# Fitting a helical minibinder to a Myxococcus lipoprotein

A surface that mixes exposed aromatic rings, small polar groups and acidic side chains poses an awkward chemical problem. A binder must cover the rings while supplying partners for any polar atoms it shields from water. The target here, a lipoprotein from Myxococcus (possibly a single domain of it), presents such a surface across its strands, loops and helices.

Target sequence: MRIGGSCQGINQYGYCTGDTWVRCDSQEGVVALNCGPGQCRRIAADGSGACRCGSIDANGVCGSATGASVANPRVHFTCATSADVLIASNCATETNSSAGFCSTFVTAFGHQTSCFCNTCSVPNAAGQCRSLCSNPSDCRYFATGNFHTCGF

The starting design is a helical minibinder of 94 residues: PSIVEILKELLKRLEKDFNNEQVVNLLKKFIKRAEKLDENDKEDLEKVKEEAIQVFAFIGHMIRSKSGNEELYEYAKEAKKEVIDILDELIKKQ

Folding the sequences together gives this model.
Amino acid sequence: MRIGGSCQGINQYGYCTGDTWVRCDSQEGVVALNCGPGQCRRIAADGSGACRCGSIDANGVCGSATGASVANPRVHFTCATSADVLIASNCATETNSSAGFCSTFVTAFGHQTSCFCNTCSVPNAAGQCRSLCSNPSDCRYFATGNFHTCGF
Amino acid sequence: PSIVEILKELLKRLEKDFNNEQVVNLLKKFIKRAEKLDENDKEDLEKVKEEAIQVFAFIGHMIRSKSGNEELYEYAKEAKKEVIDILDELIKKQ
């Protein structure tokens, strides 16, 4: 659920209000996610808290800012496994591009999720995926995920 | 240095300067794979090379996107080059 309004007073982790994780999404503002009964965990004395990981591991999953299922998710959720809480990162902020999105990179050792740009060889609306490649020749296409990224 | 030694040194550096659990876990899995490499088997060598390309591409991506640490990025890039060069030389000997 998007609440809207200013993120003033919300730290980088968010906080639990009952079973609801309230956090600041760097693109959507204040958002809330119901973690389920007993699943919003307070992790620090300052009131910080987040949903427990559940089935999400350190490789993470892609989702929307509110956790709703969407076709083109923009948030990368990962598990801080020692603390058993989710960490959320908005891919537009992480990639410094309004086109930033969360997707899968396939390796022989399992799927990895991460934030990607839609391309590093042509400007997007913000032009910033191109700036992530210090050298244009570092821009590579990865057919397994159908995306471009700055790799080597 | 051997492939495994290069990868273990990269792991130490990642744990110190980036310590991303997703990246650390992936590299640990690849190290275990590399420890079982048959240097006399061309198919195994070519398979490990393909796996290395995938792993290093993701590590490089994550260093830049999550940390912005350019010195670490260049270190990882050099580690990839050394590993690929060793694999290419071993493949050539087959």

All structures and effects on binding described here are computational predictions, not measurements. Each round applies a set of swaps to the reference, meaning the best design so far.

## Round 1: Q22H, K66Y, K77Y

Binder Q22, in helix 2, hydrogen-bonds to target Q112 and the backbone of N59 and T113. Binder K66 and K77 form salt bridges with target E94 and D138, respectively. Introduced into the reference, Q22H, K66Y and K77Y produce a large predicted loss in binding.

The variant cannot be placed reliably on the target. Removing both positive charges while changing a well-connected amide probably costs too much polar pairing, though the individual effects are unknown.

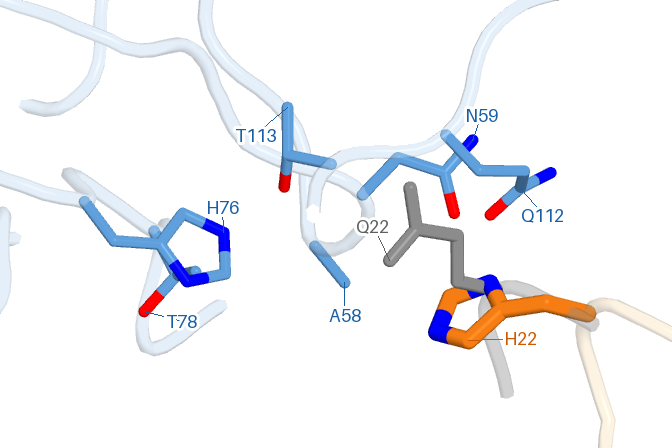
Q22H near target N59, Q112 and T113, with the old side chain gray, the new one orange and target residues blue. The close-ups each come from a single predicted structure, whose polar contacts are dashed; the text counts only contacts that most of the models share.

## Round 2: E21D, Q22K

Binder E21 lies against target A58 and T81 and hydrogen-bonds to T81, next to the Q22 network. For the variant with E21D and Q22K, predicted affinity decreases relative to the reference.

D21 makes no lasting contact, and K22 only grazes target A58, N59 and Q112. Aspartate may be too short, and lysine cannot both donate and accept hydrogen bonds as glutamine does.

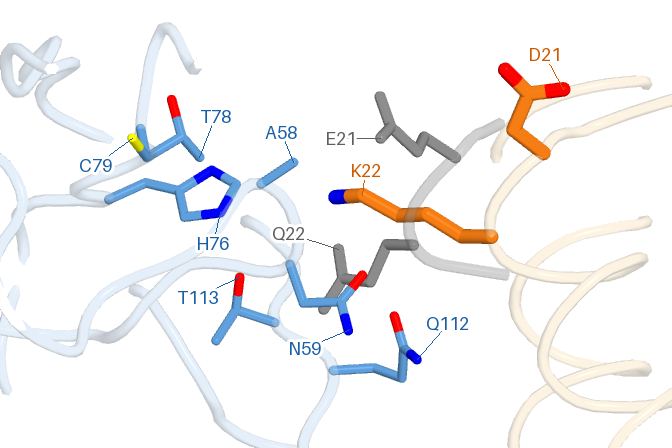
Q22K and E21D with target A58, N59, Q112 and T113.

## Round 3: E21F, M62P, R64A

Binder E21 bonds to target T81. In helix 3, binder M62 brushes target S114, while binder R64 hydrogen-bonds to target S134 and the L132 backbone. Once E21F, M62P and R64A are introduced, the design is predicted to be a much weaker binder.

No dependable bound arrangement emerges. Proline is a plausible culprit because it disrupts helices, but the other swaps also remove hydrogen-bonding groups.

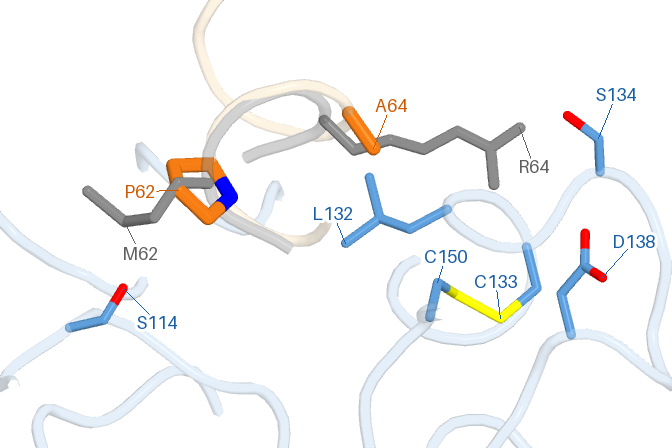
R64A and M62P, laid onto the earlier pose, with target S114, L132 and S134.

## Round 4: E21Q, K66R, A76G

Binder E21 and K66 pair with target T81 and E94, and binder A76, in helix 4, skims target F152. In the reference, E21Q, K66R and A76G together produce a predicted loss in binding.

R66 keeps the salt bridge and G76 still skims the ring. Q21, however, only brushes target A58, and binder Q22 loses its bond to the target N59 backbone. A loosened polar patch may be responsible, as may glycine's tendency to destabilize helices.

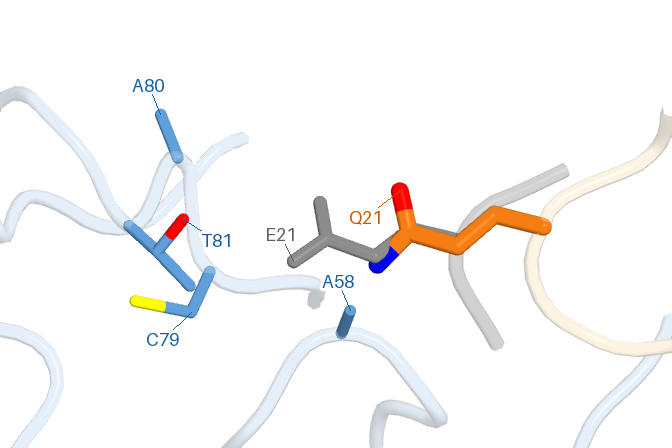
E21Q beside target A58 and T81.

## Round 5: K29F, F58Y

Binder K29 rests on the target's loop residue F109, and binder F58 sits against target F105, Q112 and S114. With K29F and F58Y, computed affinity falls far below that of the reference.

The binding mode becomes uncertain. Tyrosine's hydroxyl may lack room on the target strands, or a rigid ring at 29 may crowd the loop.

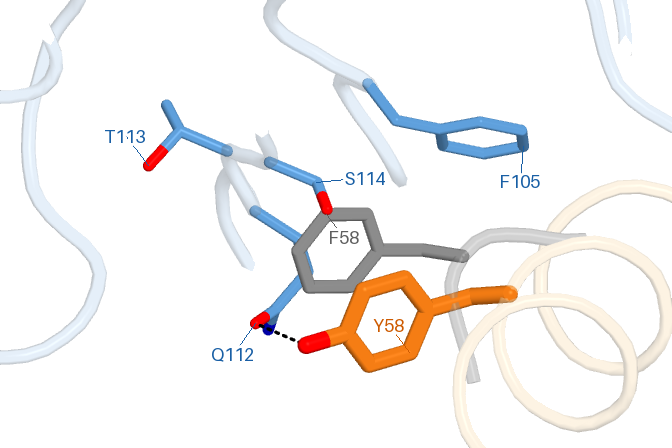
F58Y with target F105, Q112 and S114.

## Round 6: L26V, K29N, K80L

Binder L26 touches target F109 and Q112, and binder K29 also meets F109. Binder K80 lies along target F152 and bonds to its backbone. Once L26V, K29N and K80L are introduced, the design is expected to bind much more weakly.

The complex has no well-defined geometry. Shorter side chains could leave target F109 less covered, and leucine cannot replace lysine's hydrogen bond.

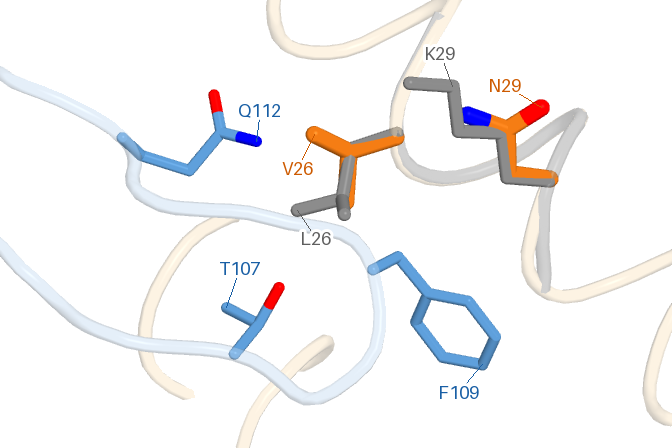
L26V and K29N, laid onto the earlier pose, with target T107, F109 and Q112.

## Round 7: K29N, A57Q

Binder K29 contacts target F109, while the small binder A57 nestles against target F105 and F142. Introducing K29N and A57Q produces a loss in predicted binding.

N29 still reaches its ring, but Q57 meets target L132 instead of the aromatic pair, and binder K77 loses its salt bridge to target D138. Glutamine may be too large and polar for the space alanine occupied.

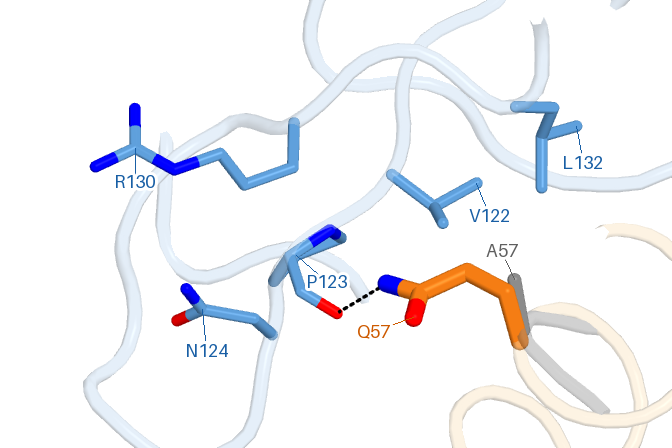
A57Q near target L132, with the old binder laid onto the new pose.

## Round 8: F56Y, A76V

Binder F56 leans on target F152, the last residue of the chain shown, which binder A76 touches lightly. For the F56Y and A76V variant, predicted affinity roughly matches the reference, which stays in place.

Neither new residue holds a consistent contact, suggesting that the original contacts contribute little here.

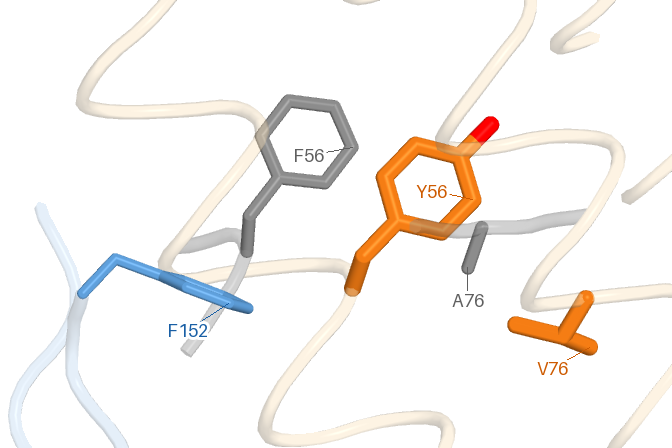
F56Y and A76V around target F152.

## Round 9: I53H, S65L

Both positions lie in helix 3. Binder I53 has no regular partner, and binder S65 only grazes target E94. Once I53H and S65L are introduced, the design becomes a tighter binder in the prediction, and it is carried forward as the reference.

L65 settles against target E94, T95 and C115, while H53 brushes target S134. Leucine plausibly fills space that serine left open, but it is not tested alone. The pose also shifts: binder H61 gains contact with target V122 and L132, and binder R64 loses its bond to target S134.

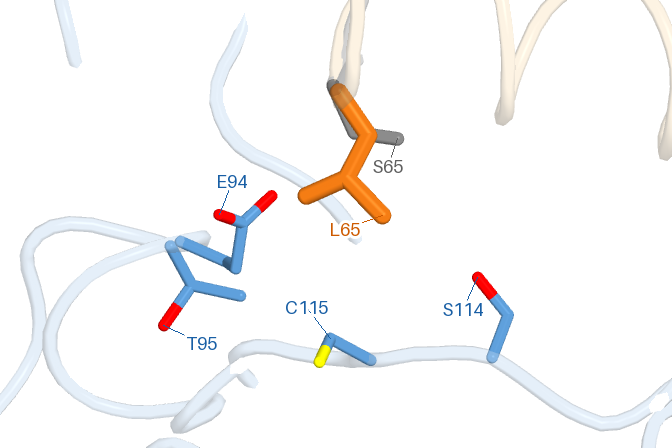
S65L with target E94, T95 and C115, the old binder laid onto the new pose.

## Round 10: F30I, L65R, K66N

Binder F30 touches target F109, and binder L65 occupies its new patch. Binder K66 now bonds to target S89 as well as E94. Introduced into the reference, F30I, L65R and K66N produce a large loss in modelled binding.

I30 retains its contact, but R65 turns to target S114 and P123, and N66 merely skims target A125. The binder shifts, and its E21 leaves target A58 and T81. Giving up both the leucine packing and the salt bridge at target E94 is a likely cause.

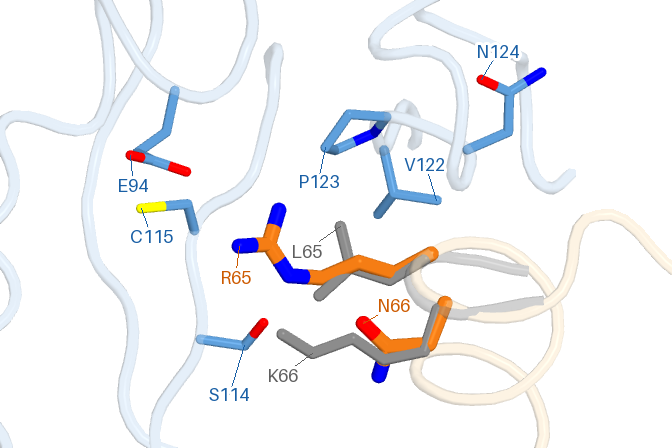
L65R and K66N near target E94, S114 and P123, with the old binder laid onto the new pose.

## Round 11: Q22L, F30L, E70V

Binder Q22 bonds to target N59, Q112 and T113. Binder F30 and E70 touch target F109 and A125, respectively. With Q22L, F30L and E70V, predicted affinity drops far below the reference.

No trustworthy pose is found. Leucine at 22 cannot make glutamine's hydrogen bonds. Together with the histidine and lysine variants, this suggests a need for the amide, although position 22 never changes alone.

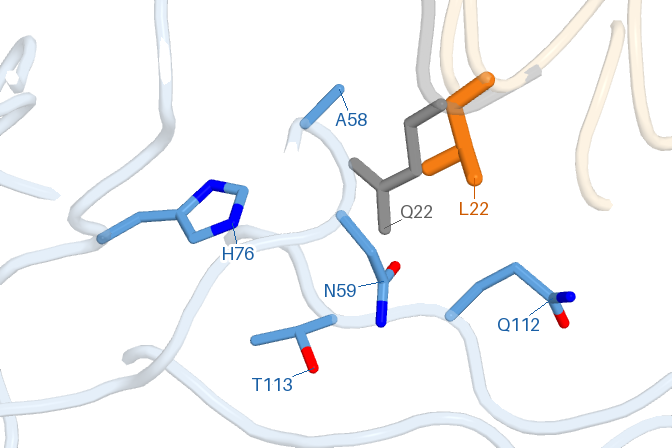
Q22L with target N59, Q112 and T113.

## Round 12: F58Q, M62S

Binder F58 covers target F105, Q112 and S114, with binder M62 at the fringe of S114. Once F58Q and M62S are introduced, the design is computed to be a much weaker binder.

Its position on the target is unresolved. Both swaps trade nonpolar bulk for polar groups, probably weakening the central packing. Along with the tyrosine variant, this hints that position 58 needs a plain nonpolar ring.

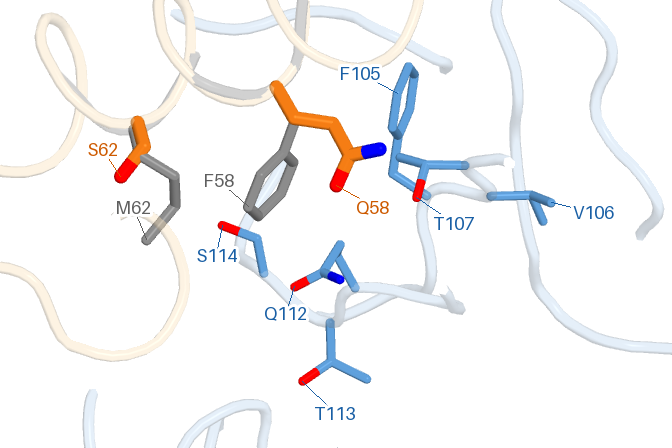
F58Q and M62S, laid onto the earlier pose, with target F105, Q112 and S114.

## Round 13: D17E, Y73R, K77R

In the current reference, binder D17 in helix 1 and Y73 and K77 in helix 4 all lack persistent target contacts. Introducing D17E, Y73R and K77R produces a predicted gain in binding, and this variant becomes the reference.

R73 hydrogen-bonds to the target C150 backbone, R77 forms a salt bridge with target D138, and both lie against target F152. Binder K80 bonds to the F152 backbone, despite approaching the like-charged target R140. E17 makes no lasting contact. Re-engaging helix 4 may explain the gain, but no single swap can be credited.

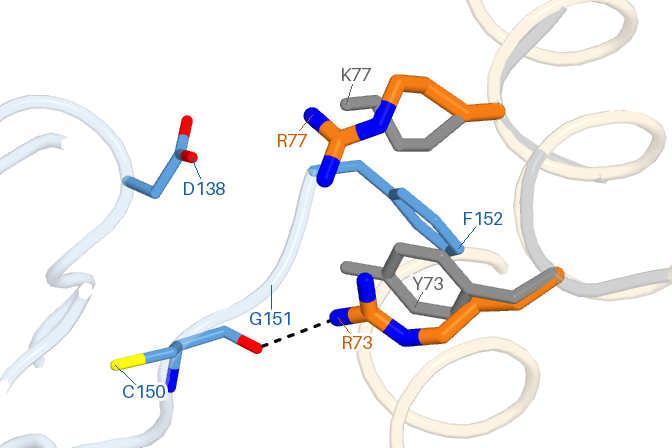
Y73R and K77R with target D138, C150 and F152, the old binder laid onto the new pose.

## Round 14: R73Y, E74K, R77K

Binder R73 and R77 touch target F152 and pair with target C150 and D138, while binder E74 has no steady partner. With R73Y, E74K and R77K, predicted affinity is about level with the reference, which is retained.

Y73 and K77 both contact the ring, K77 keeps the salt bridge, and K74 stays unengaged. Arginine itself therefore seems unnecessary, and the contacts do not fully explain the previous gain.

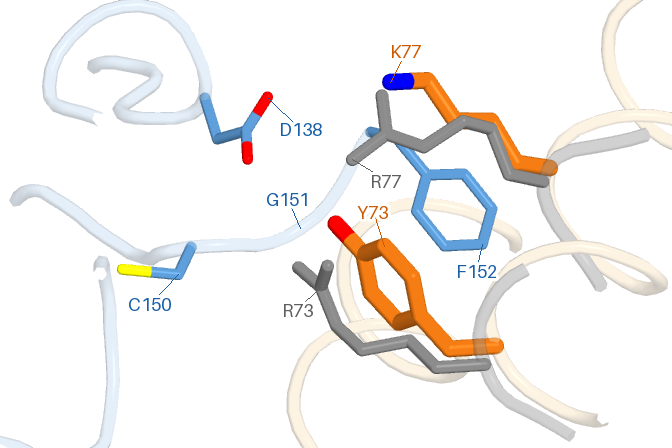
R73Y and R77K with target D138, C150 and F152.

## Round 15: R77A, K80D

Binder R77 pairs with target D138, and binder K80 bonds to the target F152 backbone near R140. Once R77A and K80D are introduced, the design is predicted to bind far more weakly.

No convincing complex forms. Although aspartate might seem suited to target R140, these swaps remove long, positive side chains from beside D138 and F152, which probably matters more.

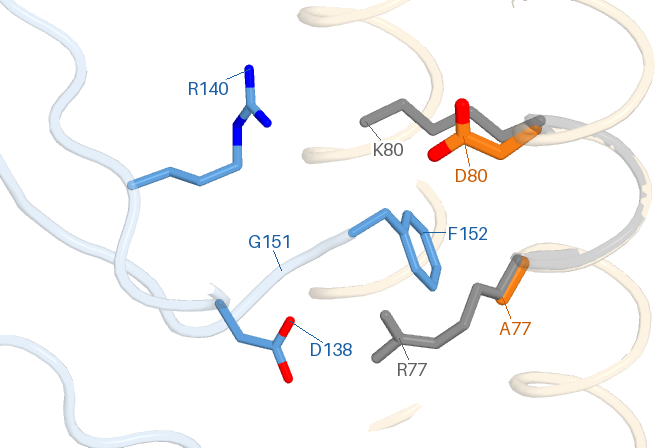
R77A and K80D, laid onto the earlier pose, with target D138, R140 and F152.

## Round 16: R64S, R73Y

Binder R64 now has no regular contact, while binder R73 meets target C150 and F152. Introduced into the reference, R64S and R73Y produce essentially no net change in predicted binding and are not kept.

S64 remains unengaged, and Y73 touches the ring without the backbone bond to target C150. That bond appears dispensable.

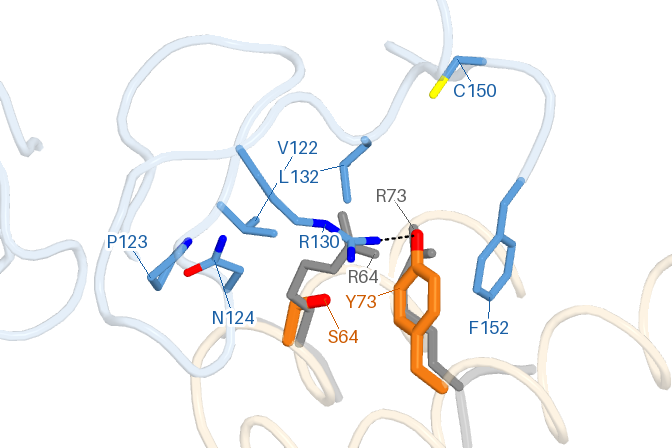
R73Y and R64S with target L132, C150 and F152.

## Round 17: R64S, E70K, R77K

Binder R64 and E70 lack steady partners, and binder R77 engages target D138 and F152. For the variant with R64S, E70K and R77K, computed affinity approximately matches the reference, which stands.

S64 grazes target L132 and C150, K70 finds no partner, and K77 preserves both of arginine's interactions. Either positive residue seems adequate at 77.

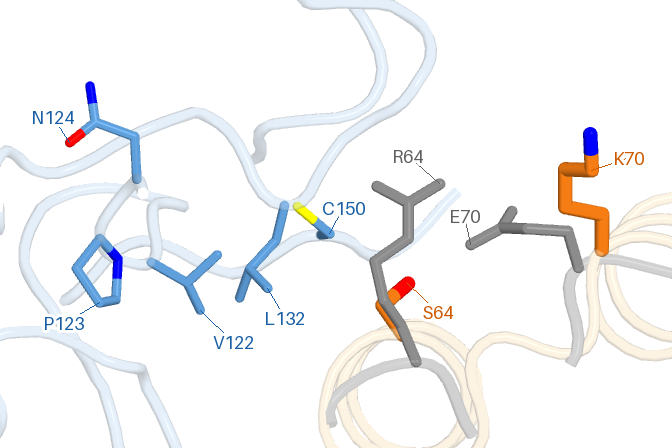
R64S and E70K with target V122, L132 and C150.

## The final design

The best design comes from round 13 and carries D17E, I53H, S65L, Y73R and K77R. It is predicted to bind far better than the start, with a confidently modelled interface.

Final sequence: PSIVEILKELLKRLEKEFNNEQVVNLLKKFIKRAEKLDENDKEDLEKVKEEAHQVFAFIGHMIRLKSGNEELREYAREAKKEVIDILDELIKKQ

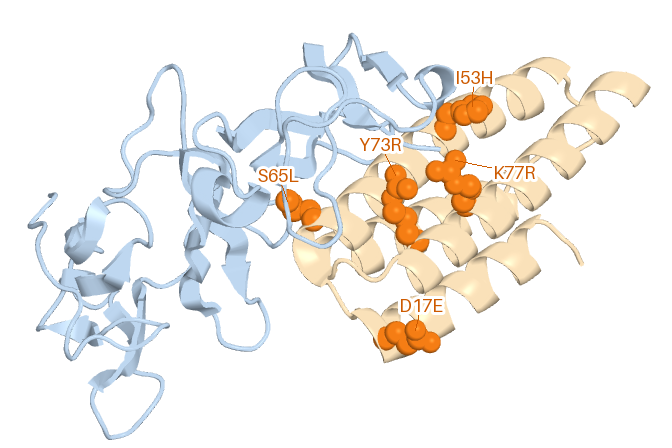
The final complex, with the target pale blue, the binder pale orange and side chains that differ from the start as orange spheres.

## What this target wants

Because the swaps come in groups, these preferences are inferences. The predictions favor nonpolar packing along helix 3: binder F58 against target F105, a small A57 by target F142, and L65 against target E94, T95 and C115. Binder L26, K29, F30, R33, E51 and V55 surround target F109. Binder Q54 and H61 add hydrogen bonds to target A108, S114 and C115, though neither is varied.

Around that center, the predictions favor specific polar partners. Binder E21 supplies a long acid for target T81, and binder Q22 an amide for target N59, Q112 and T113. Binder K66 pairs with target E94, lysine or arginine at 77 with target D138, and binder K80 with the target F152 backbone. Position 73 accepts tyrosine or arginine, and positions 64, 70 and 74 appear tolerant in the final design.

The predictions disfavor replacing binder E21 or Q22, adding polarity at 57, 58 or 65, placing proline within helix 3, and removing the positive charges at 66, 77 and 80.